Researcher: How does a small protein grip a helical surface where exposed hydrophobic side chains lie between an acidic patch and a basic one? That is the problem posed by this Hpt domain-containing protein from a Pseudobdellovibrionaceae bacterium.

The target sequence is: MLTQVTTRHGTYEIDPPADLMEYIPEFLGNREKDLAALQAAIRKGDFPELFRLGHRIKGVCQPFGFEVLGKIAEDLESAAHREDRGICEAMIAEFGNVLVKVRKDFPFSEPEPATTLM

The starting binder, a 94-residue minibinder, is: SKEEFLELAEEFSDALDDIEDKFAENFPVSKSLKDILKELEEVKKELKEFRKYYLEQGVLDEEAIEIIEELEDNAEGLLADFDIYDRFLAKREQ

The two are predicted to dock like this:
């Protein structure tokens, strides 16, 4: 399945390997948990935590066919290192926007994040 | 001491970073993923002992507890994604 998303970094194609598709909902569920963790960290101004989360997300996304999430995480990691709150906030928002866009093409295993609906 | 705690915490952070790099660089080698998972489980075990040791010493303030929890969450997050891909590789071999 081929999906395109456009970010401020450019247009990315999301094309996971066909035999990986049954695992994509669980992978994306983990990314929803990451979004919640990123939102919690930025609320606390916890730049070391933002750096660690960005680094981990960067390292895991490409093998699943989600290079765009990895790129956003790389920029987040760099911004967190500089303690640039504004860019961190922008990258977290972009991360969330990508997840919203991909919901149409990839069923998620997890419900919406509890922090958004509670 | 608090200084000693912070140095060890940094070593755990570096170990987790190294595991992440091995995953990203050696993918999709199934043998390498087994070794990577084994290393990650050992780091998780060591983190539990690290928390227990410093809790018993009375050294853990709010900042130290937060650092440990963040390291543990990082390790759990890696395991969650590595486990997905390990299951995928196992099925692909069938």
């Amino acid at each position: 399945m081929l999906t395109q998303v456009t970010t401020r970094h450019g247009t990315y194609e999301i094309d996971p390997p066909a035999d990986l598709m049954e695992y994509i909902p669980e992978f994306l569920g983990n990314r929803e948990k990451d979004l919640a963790a990123l939102q919690a960290a930025i609320r606390k101004g916890d730049f070391p935590e933002l750096f660690r989360l960005g680094h981990r997300i960067k390292g895991v996304c490409q093998p699943f066919g989600f290079e765009v999430l990895g790129k956003i995480a790389e920029d987040l990691e760099s911004a967190a290192h500089r303690e640039d709150r504004g860019i961190c906030e922008a990258m977290i928002a972009e991360f969330g926007n990508v997840l919203v866009k991909v919901r149409k093409d990839f069923p998620f295993s997890e419900p919406e994040p509890a922090t958004t609906l509670m | 001491s608090k200084e000693e705690f912070l140095e060890l915490a940094e070593e755990f952070s570096d170990a987790l970073d190294d595991i992440e790099d091995k995953f990203a660089e050696n993918f999709p080698v199934s043998k390498s993923l087994k070794d990577i998972l084994k290393e990650l489980e050992e780091v998780k075990k060591e983190l539990k002992e690290f928390r227990k040791y410093y809790l018993e010493q009375g050294v853990l303030d709010e900042e130290a507890i937060e650092i440990i929890e963040e390291l543990e969450d990082n390790a759990e997050g890696l395991l969650a994604d590595f486990d997905i891909y390990d299951r995928f590789l196992a099925k692909r071999e069938q």

Modeller: Every structure and outcome here is computed by a structural model, so the effects are plausible but unmeasured. Each design mutates the running best binder and is compared with it.

Researcher: Take I84→S/R92→K in helix 3. I84 rests against target Y23, E26, F27 and F64, and R92 forms a salt bridge with target D19.

Modeller: It ranks far worse. S84 trades that packing for a hydrogen bond to E26, and K92 hardly reaches D19. Serine probably leaves the aromatic patch poorly covered, though both losses may matter.

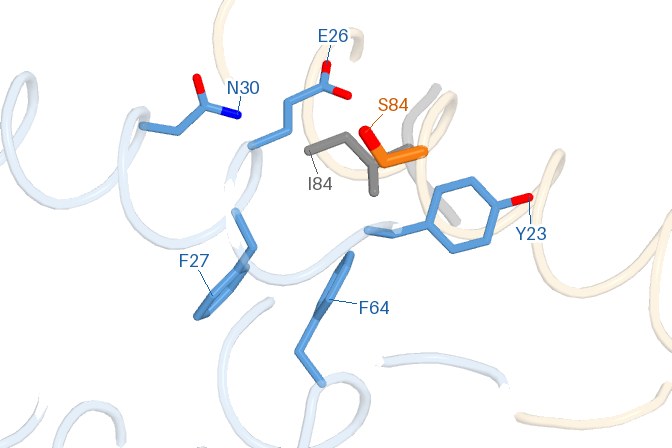
I84→S beside target Y23, E26, F27 and F64, with the old side chain gray, the new one orange and target residues blue. Dashes in these pictures mark polar contacts in a single prediction; a bond that most other predictions lack is treated as absent in the text.

Researcher: What about E20→R/F23→S/R87→L? In helix 1, E20 hydrogen-bonds to target H55 and lies against R56, while F23 covers target V60 and P63. R87 pairs with target E26.

Modeller: This comes out far behind in the prediction, with no reliable placement on the target. Losing both a hydrophobic ring and a salt bridge could explain that.

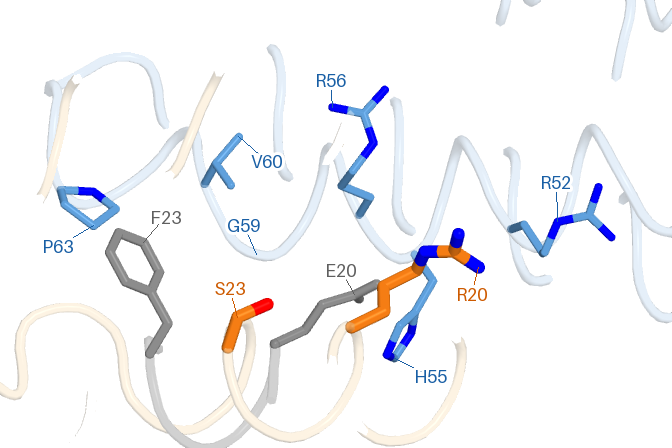
E20→R/F23→S with target H55, R56, V60 and P63.

Researcher: And E20→R/F23→K, at those same helix 1 contacts?

Modeller: A much weaker binder is expected. R20 still hydrogen-bonds to target H55, but K23 only grazes G59 and V60, and binder N74 loses its bond to target R56. Lysine is probably a poor cover for a nonpolar patch.

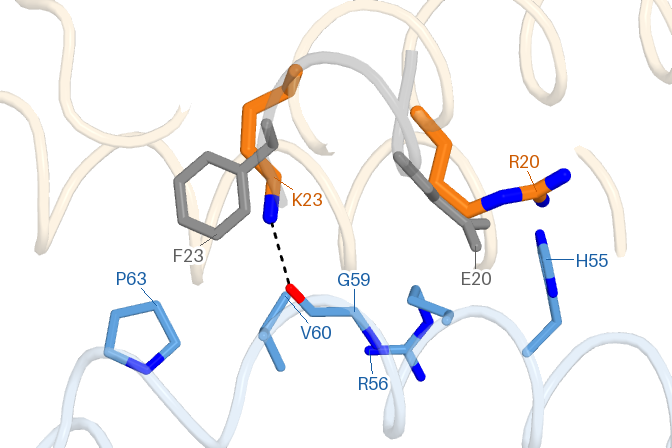
E20→R/F23→K with target H55, R56, V60 and P63.

Researcher: Consider E20→H/F88→W. E20 sits at target H55 and R56, and F88 against target D19, L20 and Y23.

Modeller: It ranks about the same, so neither is kept. H20 bonds to the backbone of H55 and reaches G59, while W88 keeps its packing and hydrogen-bonds to D19. Extra contacts need not bring a gain.

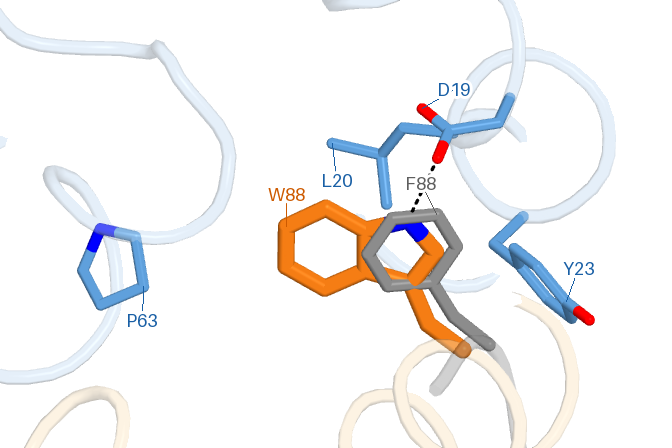
F88→W with target D19, L20 and Y23.

Researcher: How about E20→R/E66→M/D81→S? Besides E20's bond to target H55, E66 pairs with target K44, near D46. D81 hydrogen-bonds to target N30, pairs with R31 and touches V60.

Modeller: It ranks far worse and finds no dependable binding position. Removing these acids from basic partners may be responsible.

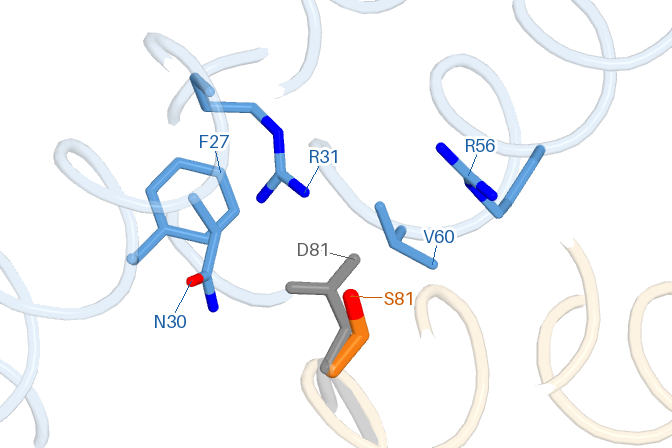
D81→S with target N30, R31 and V60.

Researcher: Take L78→I/A80→I in helix 3. L78 leans on target R56, and A80 just brushes target N30.

Modeller: That comes out behind in the prediction. The isoleucines pack against R56 and N30, but binder N74 loses its bond to R56, and binder I84 its contact with target F27. Branched side chains may nudge the helix out of place.

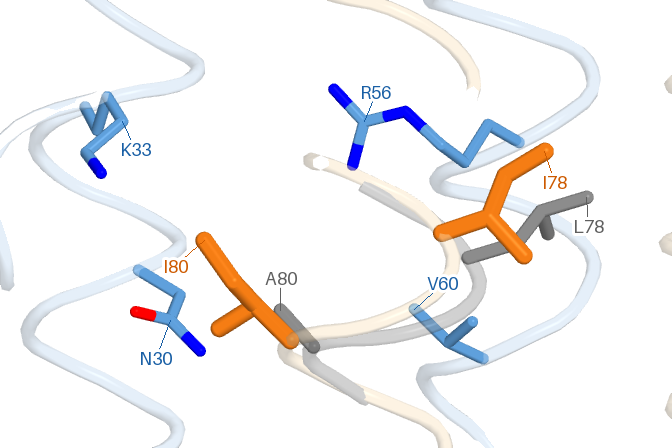
L78→I/A80→I with target N30 and R56.

Researcher: What of F27→Y/D35→K/F88→Y? The binder's loop residue F27 touches target P63, D35 in helix 2 has no lasting contact, and F88 meets target D19, L20 and Y23.

Modeller: It ranks better and becomes the running best. Both tyrosines preserve the packing, K35 stays clear, and Y88 hydrogen-bonds to D19. That bond may help, but W88 made one without an overall gain, so the credit remains shared.

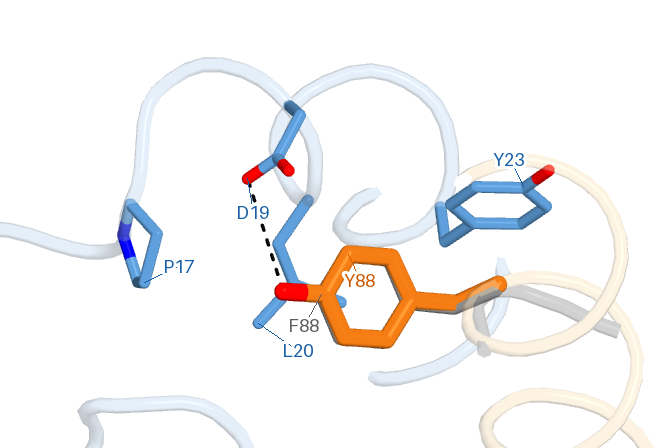
F88→Y with target D19, L20 and Y23.

Researcher: And D73→A/R92→K? D73 skims target R52, and R92 pairs with target D19.

Modeller: The prediction is about level, and neither is retained. A73 loses contact, K92 scarcely meets D19, and binder D21 gains a hydrogen bond to target H55. The salt bridge seems dispensable, which points to I84→S as the likelier cause of the earlier drop.

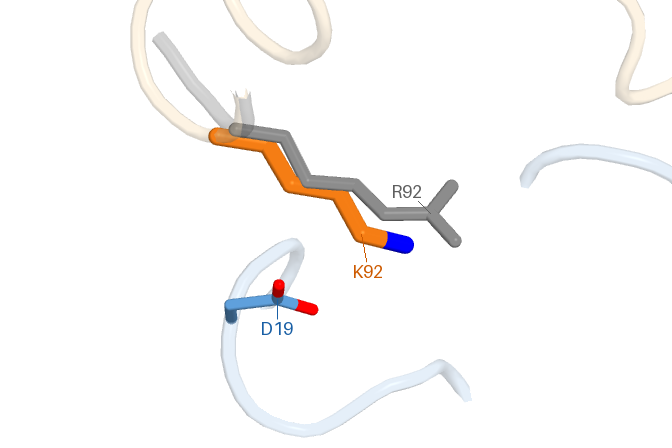
R92→K with target D19.

Researcher: Consider D81→F/K91→R. D81 engages target N30, R31 and V60, and K91 pairs with target E22.

Modeller: It is expected to be a far weaker binder, and its placement is uncertain. Arginine preserves the charge at 91, so replacing D81's polar contacts with a bulky ring is the stronger suspect.

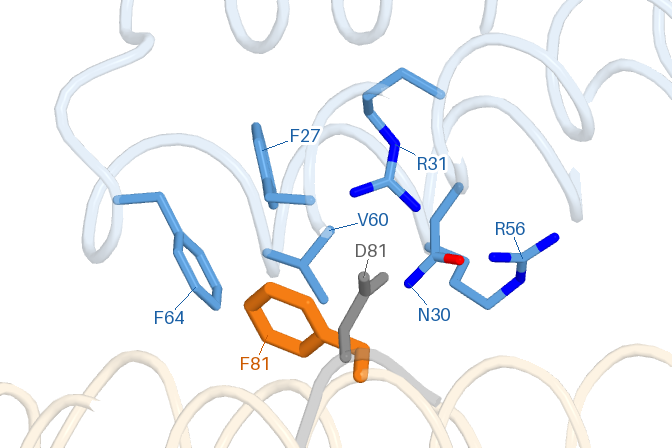
D81→F, laid onto the earlier design's pose, with target N30, R31 and V60.

Researcher: What about F23→V/D81→A/F82→L? F23 covers target V60 and P63, D81 holds target N30 and R31, and F82 grazes V60.

Modeller: This ranks far worse, with no trustworthy pose. Shrinking these side chains probably removes both packing and polar anchoring around V60.

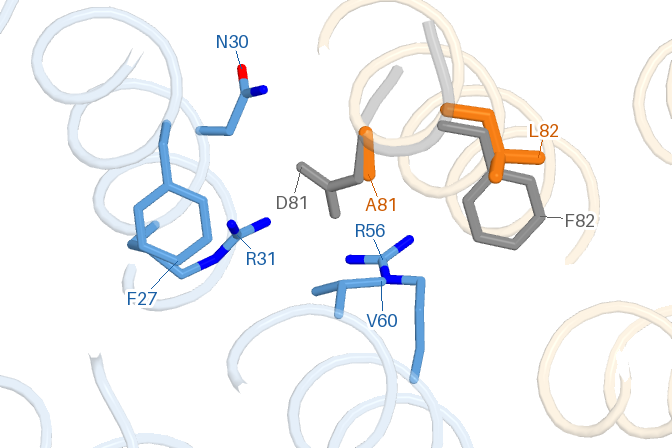
D81→A/F82→L with target N30, R31 and V60.

Researcher: Take F23→I/K91→T, whose old residues contact target V60 and P63, and target E22, respectively.

Modeller: It falls far behind in the prediction. I23 only skims target G59, and T91 loses the salt bridge. Binder D81 gains one with target R56, but binder A24 and N74 lose their holds on G59 and R56. Hydrophobicity alone seems insufficient at 23.

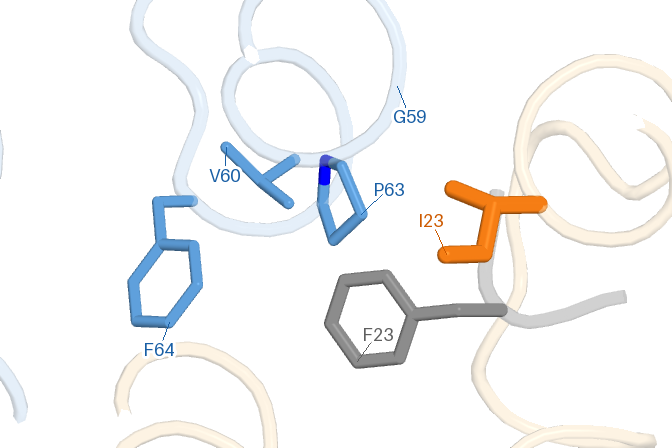
F23→I with target G59, V60 and P63.

Researcher: How about E20→T/E70→N? E20 contacts target H55 and R56. E70 lies near the target's acidic D46 and E49, with a backbone hydrogen bond involving R52.

Modeller: A stronger binder is expected, and this is now the running best. T20 packs against H55 and G59, and binder D21 hydrogen-bonds to H55. N70 still touches E49, but without a negative charge. Less repulsion is a plausible reason, though neither mutation is isolated.

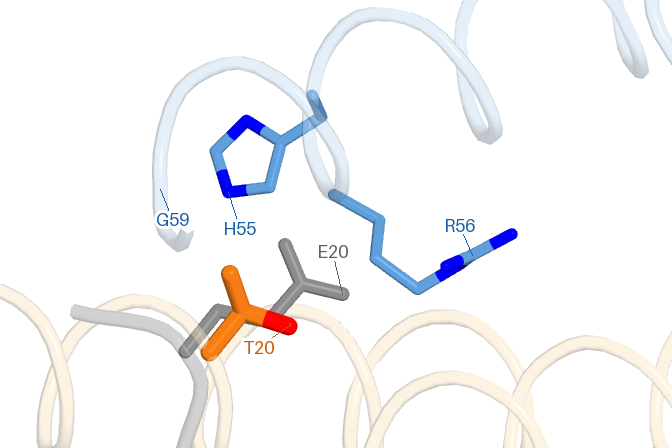
E20→T with target H55, R56 and G59.

Researcher: And E66→Y/F82→N? E66 pairs with target K44 close to D46, while F82 scarcely touches target V60.

Modeller: The ranking is essentially unchanged, so the running best stands. Y66 lies against K44 and hydrogen-bonds to D46, perhaps offsetting the lost salt bridge. N82 makes no lasting contact.

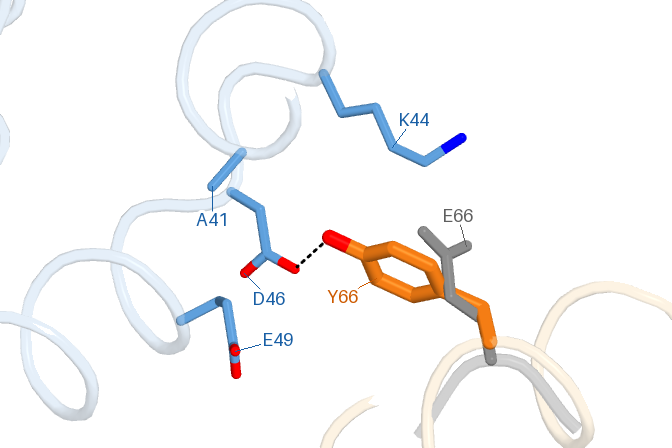
E66→Y with target K44, D46 and E49.

Researcher: Consider F23→S/R87→L, replacing the ring on target V60 and P63 and the partner of target E26.

Modeller: It ranks far worse. S23 loses the target, L87 settles against target Y23, and binder Y85 slips off P63. Uncovering the hydrophobic patch probably hurts, as may the missing salt bridge.

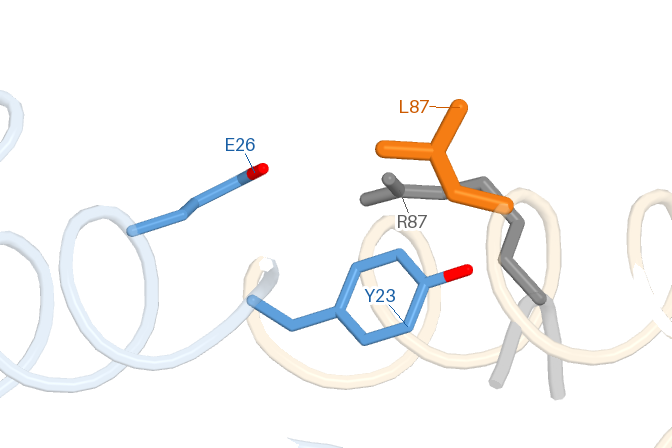
R87→L with target Y23 and E26.

Researcher: What of S13→W/F23→I/I84→M? S13 brushes target R52, F23 covers V60 and P63, and I84 fills the target's aromatic patch.

Modeller: That comes out well behind in the prediction. W13 packs against R52, binder E10 pairs with it, and M84 keeps isoleucine's partners. I23 again leaves V60 and P63, the likeliest cause.

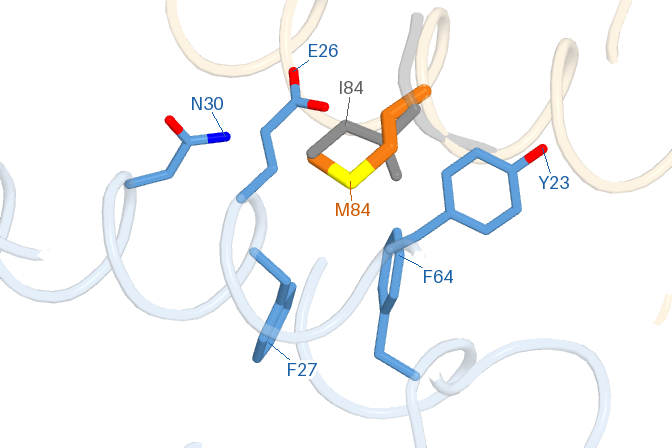
I84→M with target Y23, E26, F27 and F64.

Researcher: Take A24→V/D81→E/Y85→F. A24 sits on target G59, D81 on N30, R31 and V60, and Y85 on P63 and F64.

Modeller: It is expected to be a much weaker binder. All those contacts survive, so they explain little. Binder D83 does move near the like-charged target E26, perhaps because the larger residues at 24 and 81 shift the fit.

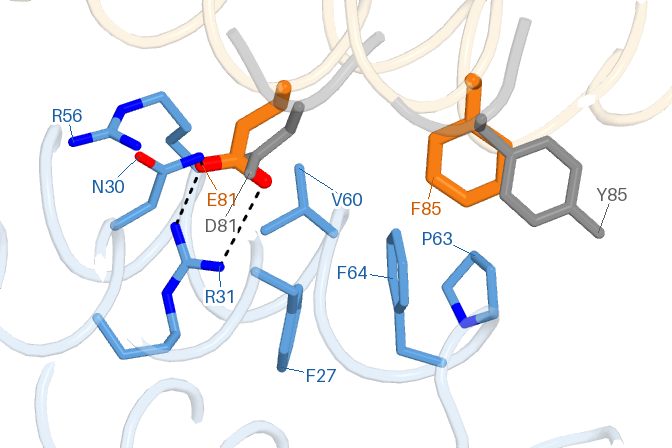
D81→E/Y85→F with target N30, R31, P63 and F64.

Researcher: How about E7→K/D17→E in helix 1? E7 has no regular partner, and D17 touches target H55.

Modeller: It comes out ahead in the prediction and becomes the running best. K7 stays clear and E17 still touches H55, so contacts do not explain the gain. Glutamate generally suits helices better than aspartate, which might contribute.

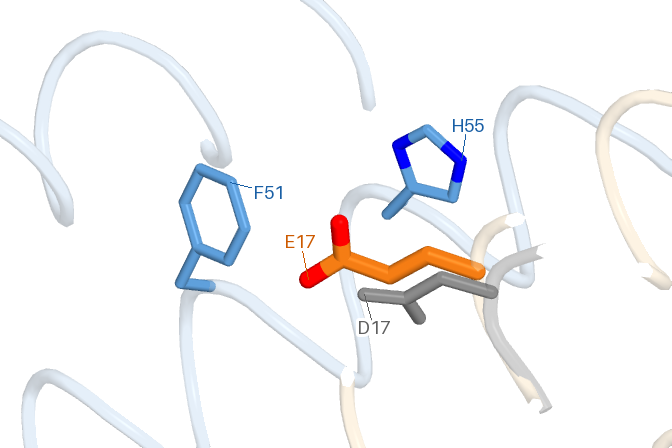
D17→E with target F51 and H55.

Researcher: And Y27→V/A80→S/D81→F? Y27 rests on target P63, A80 grazes N30, and D81 bonds to N30 and R31.

Modeller: This ranks far worse. V27 loses contact and S80 still only grazes N30. F81 packs against target F27, V60 and F64, but binder F23 leaves V60. The new packing apparently cannot repay the lost contacts.

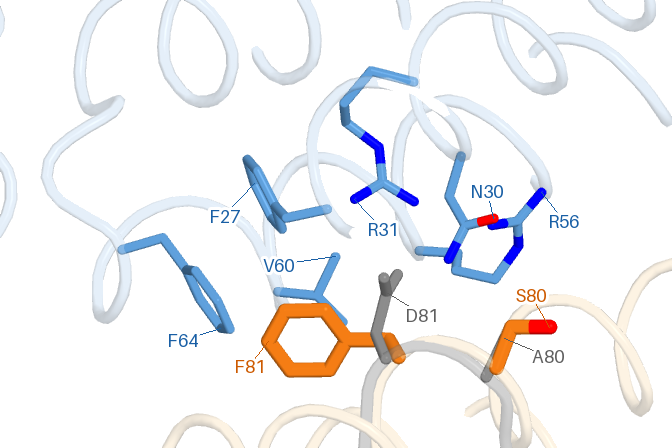
D81→F/A80→S with target F27, N30, R31, V60 and F64.

Researcher: What about F23→M/L78→Y/Y88→F? F23 covers target V60 and P63, L78 meets R56, and Y88 hydrogen-bonds to D19.

Modeller: The prediction puts it far behind. Y78 and F88 keep their packing, but the D19 bond disappears and M23 barely reaches target G59. Even flexible methionine seems unable to replace the ring.

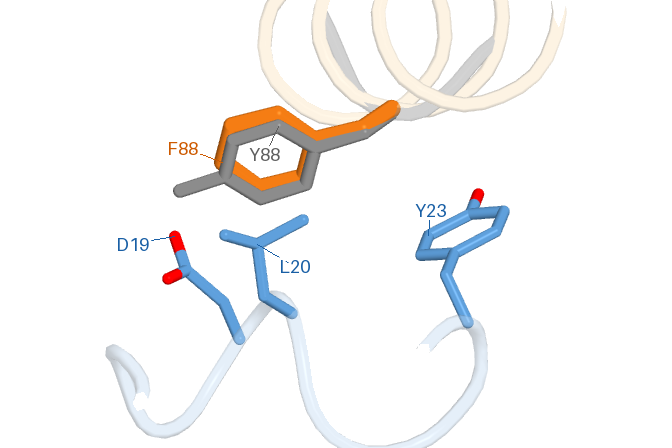
Y88→F with target D19, L20 and Y23.

Researcher: Which design is best overall?

Modeller: The one carrying E7→K/D17→E/E20→T/F27→Y/D35→K/E70→N/F88→Y. It ranks far better than the start, with a confidently predicted interface.

Its sequence is: SKEEFLKLAEEFSDALEDITDKFAENYPVSKSLKKILKELEEVKKELKEFRKYYLEQGVLDEEAIEIIENLEDNAEGLLADFDIYDRYLAKREQ

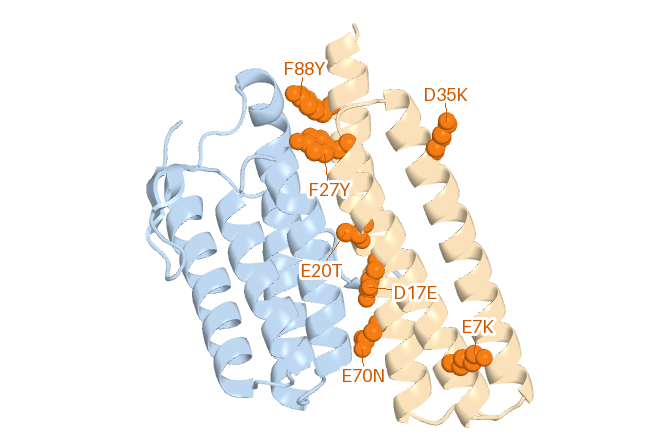
The final complex, with the target pale blue, the binder pale orange and side chains that differ from the start as orange spheres.

Researcher: So what does this target want from a binder?

Modeller: The predictions favor phenylalanine at binder position 23, over target V60 and P63, and aspartate at 81, against target N30 and R31. Every design replacing either ranks far worse, although always alongside other mutations.

Around them, they favor hydrophobic I84 on the target's aromatic patch, tyrosines at 27 and 85 on target P63, and Y88 reaching target D19. Compact T20 and A24 suit target G59, N74 and L78 meet target R56, and neutral N70 suits the neighborhood of target D46 and E49. R87 and K91 complement target E26 and E22, while binder positions 66, 82 and 92 appear more tolerant.

The changes to avoid, by these predictions, are losing the ring at 23, altering the charge or length at 81, and putting a small polar residue at 84.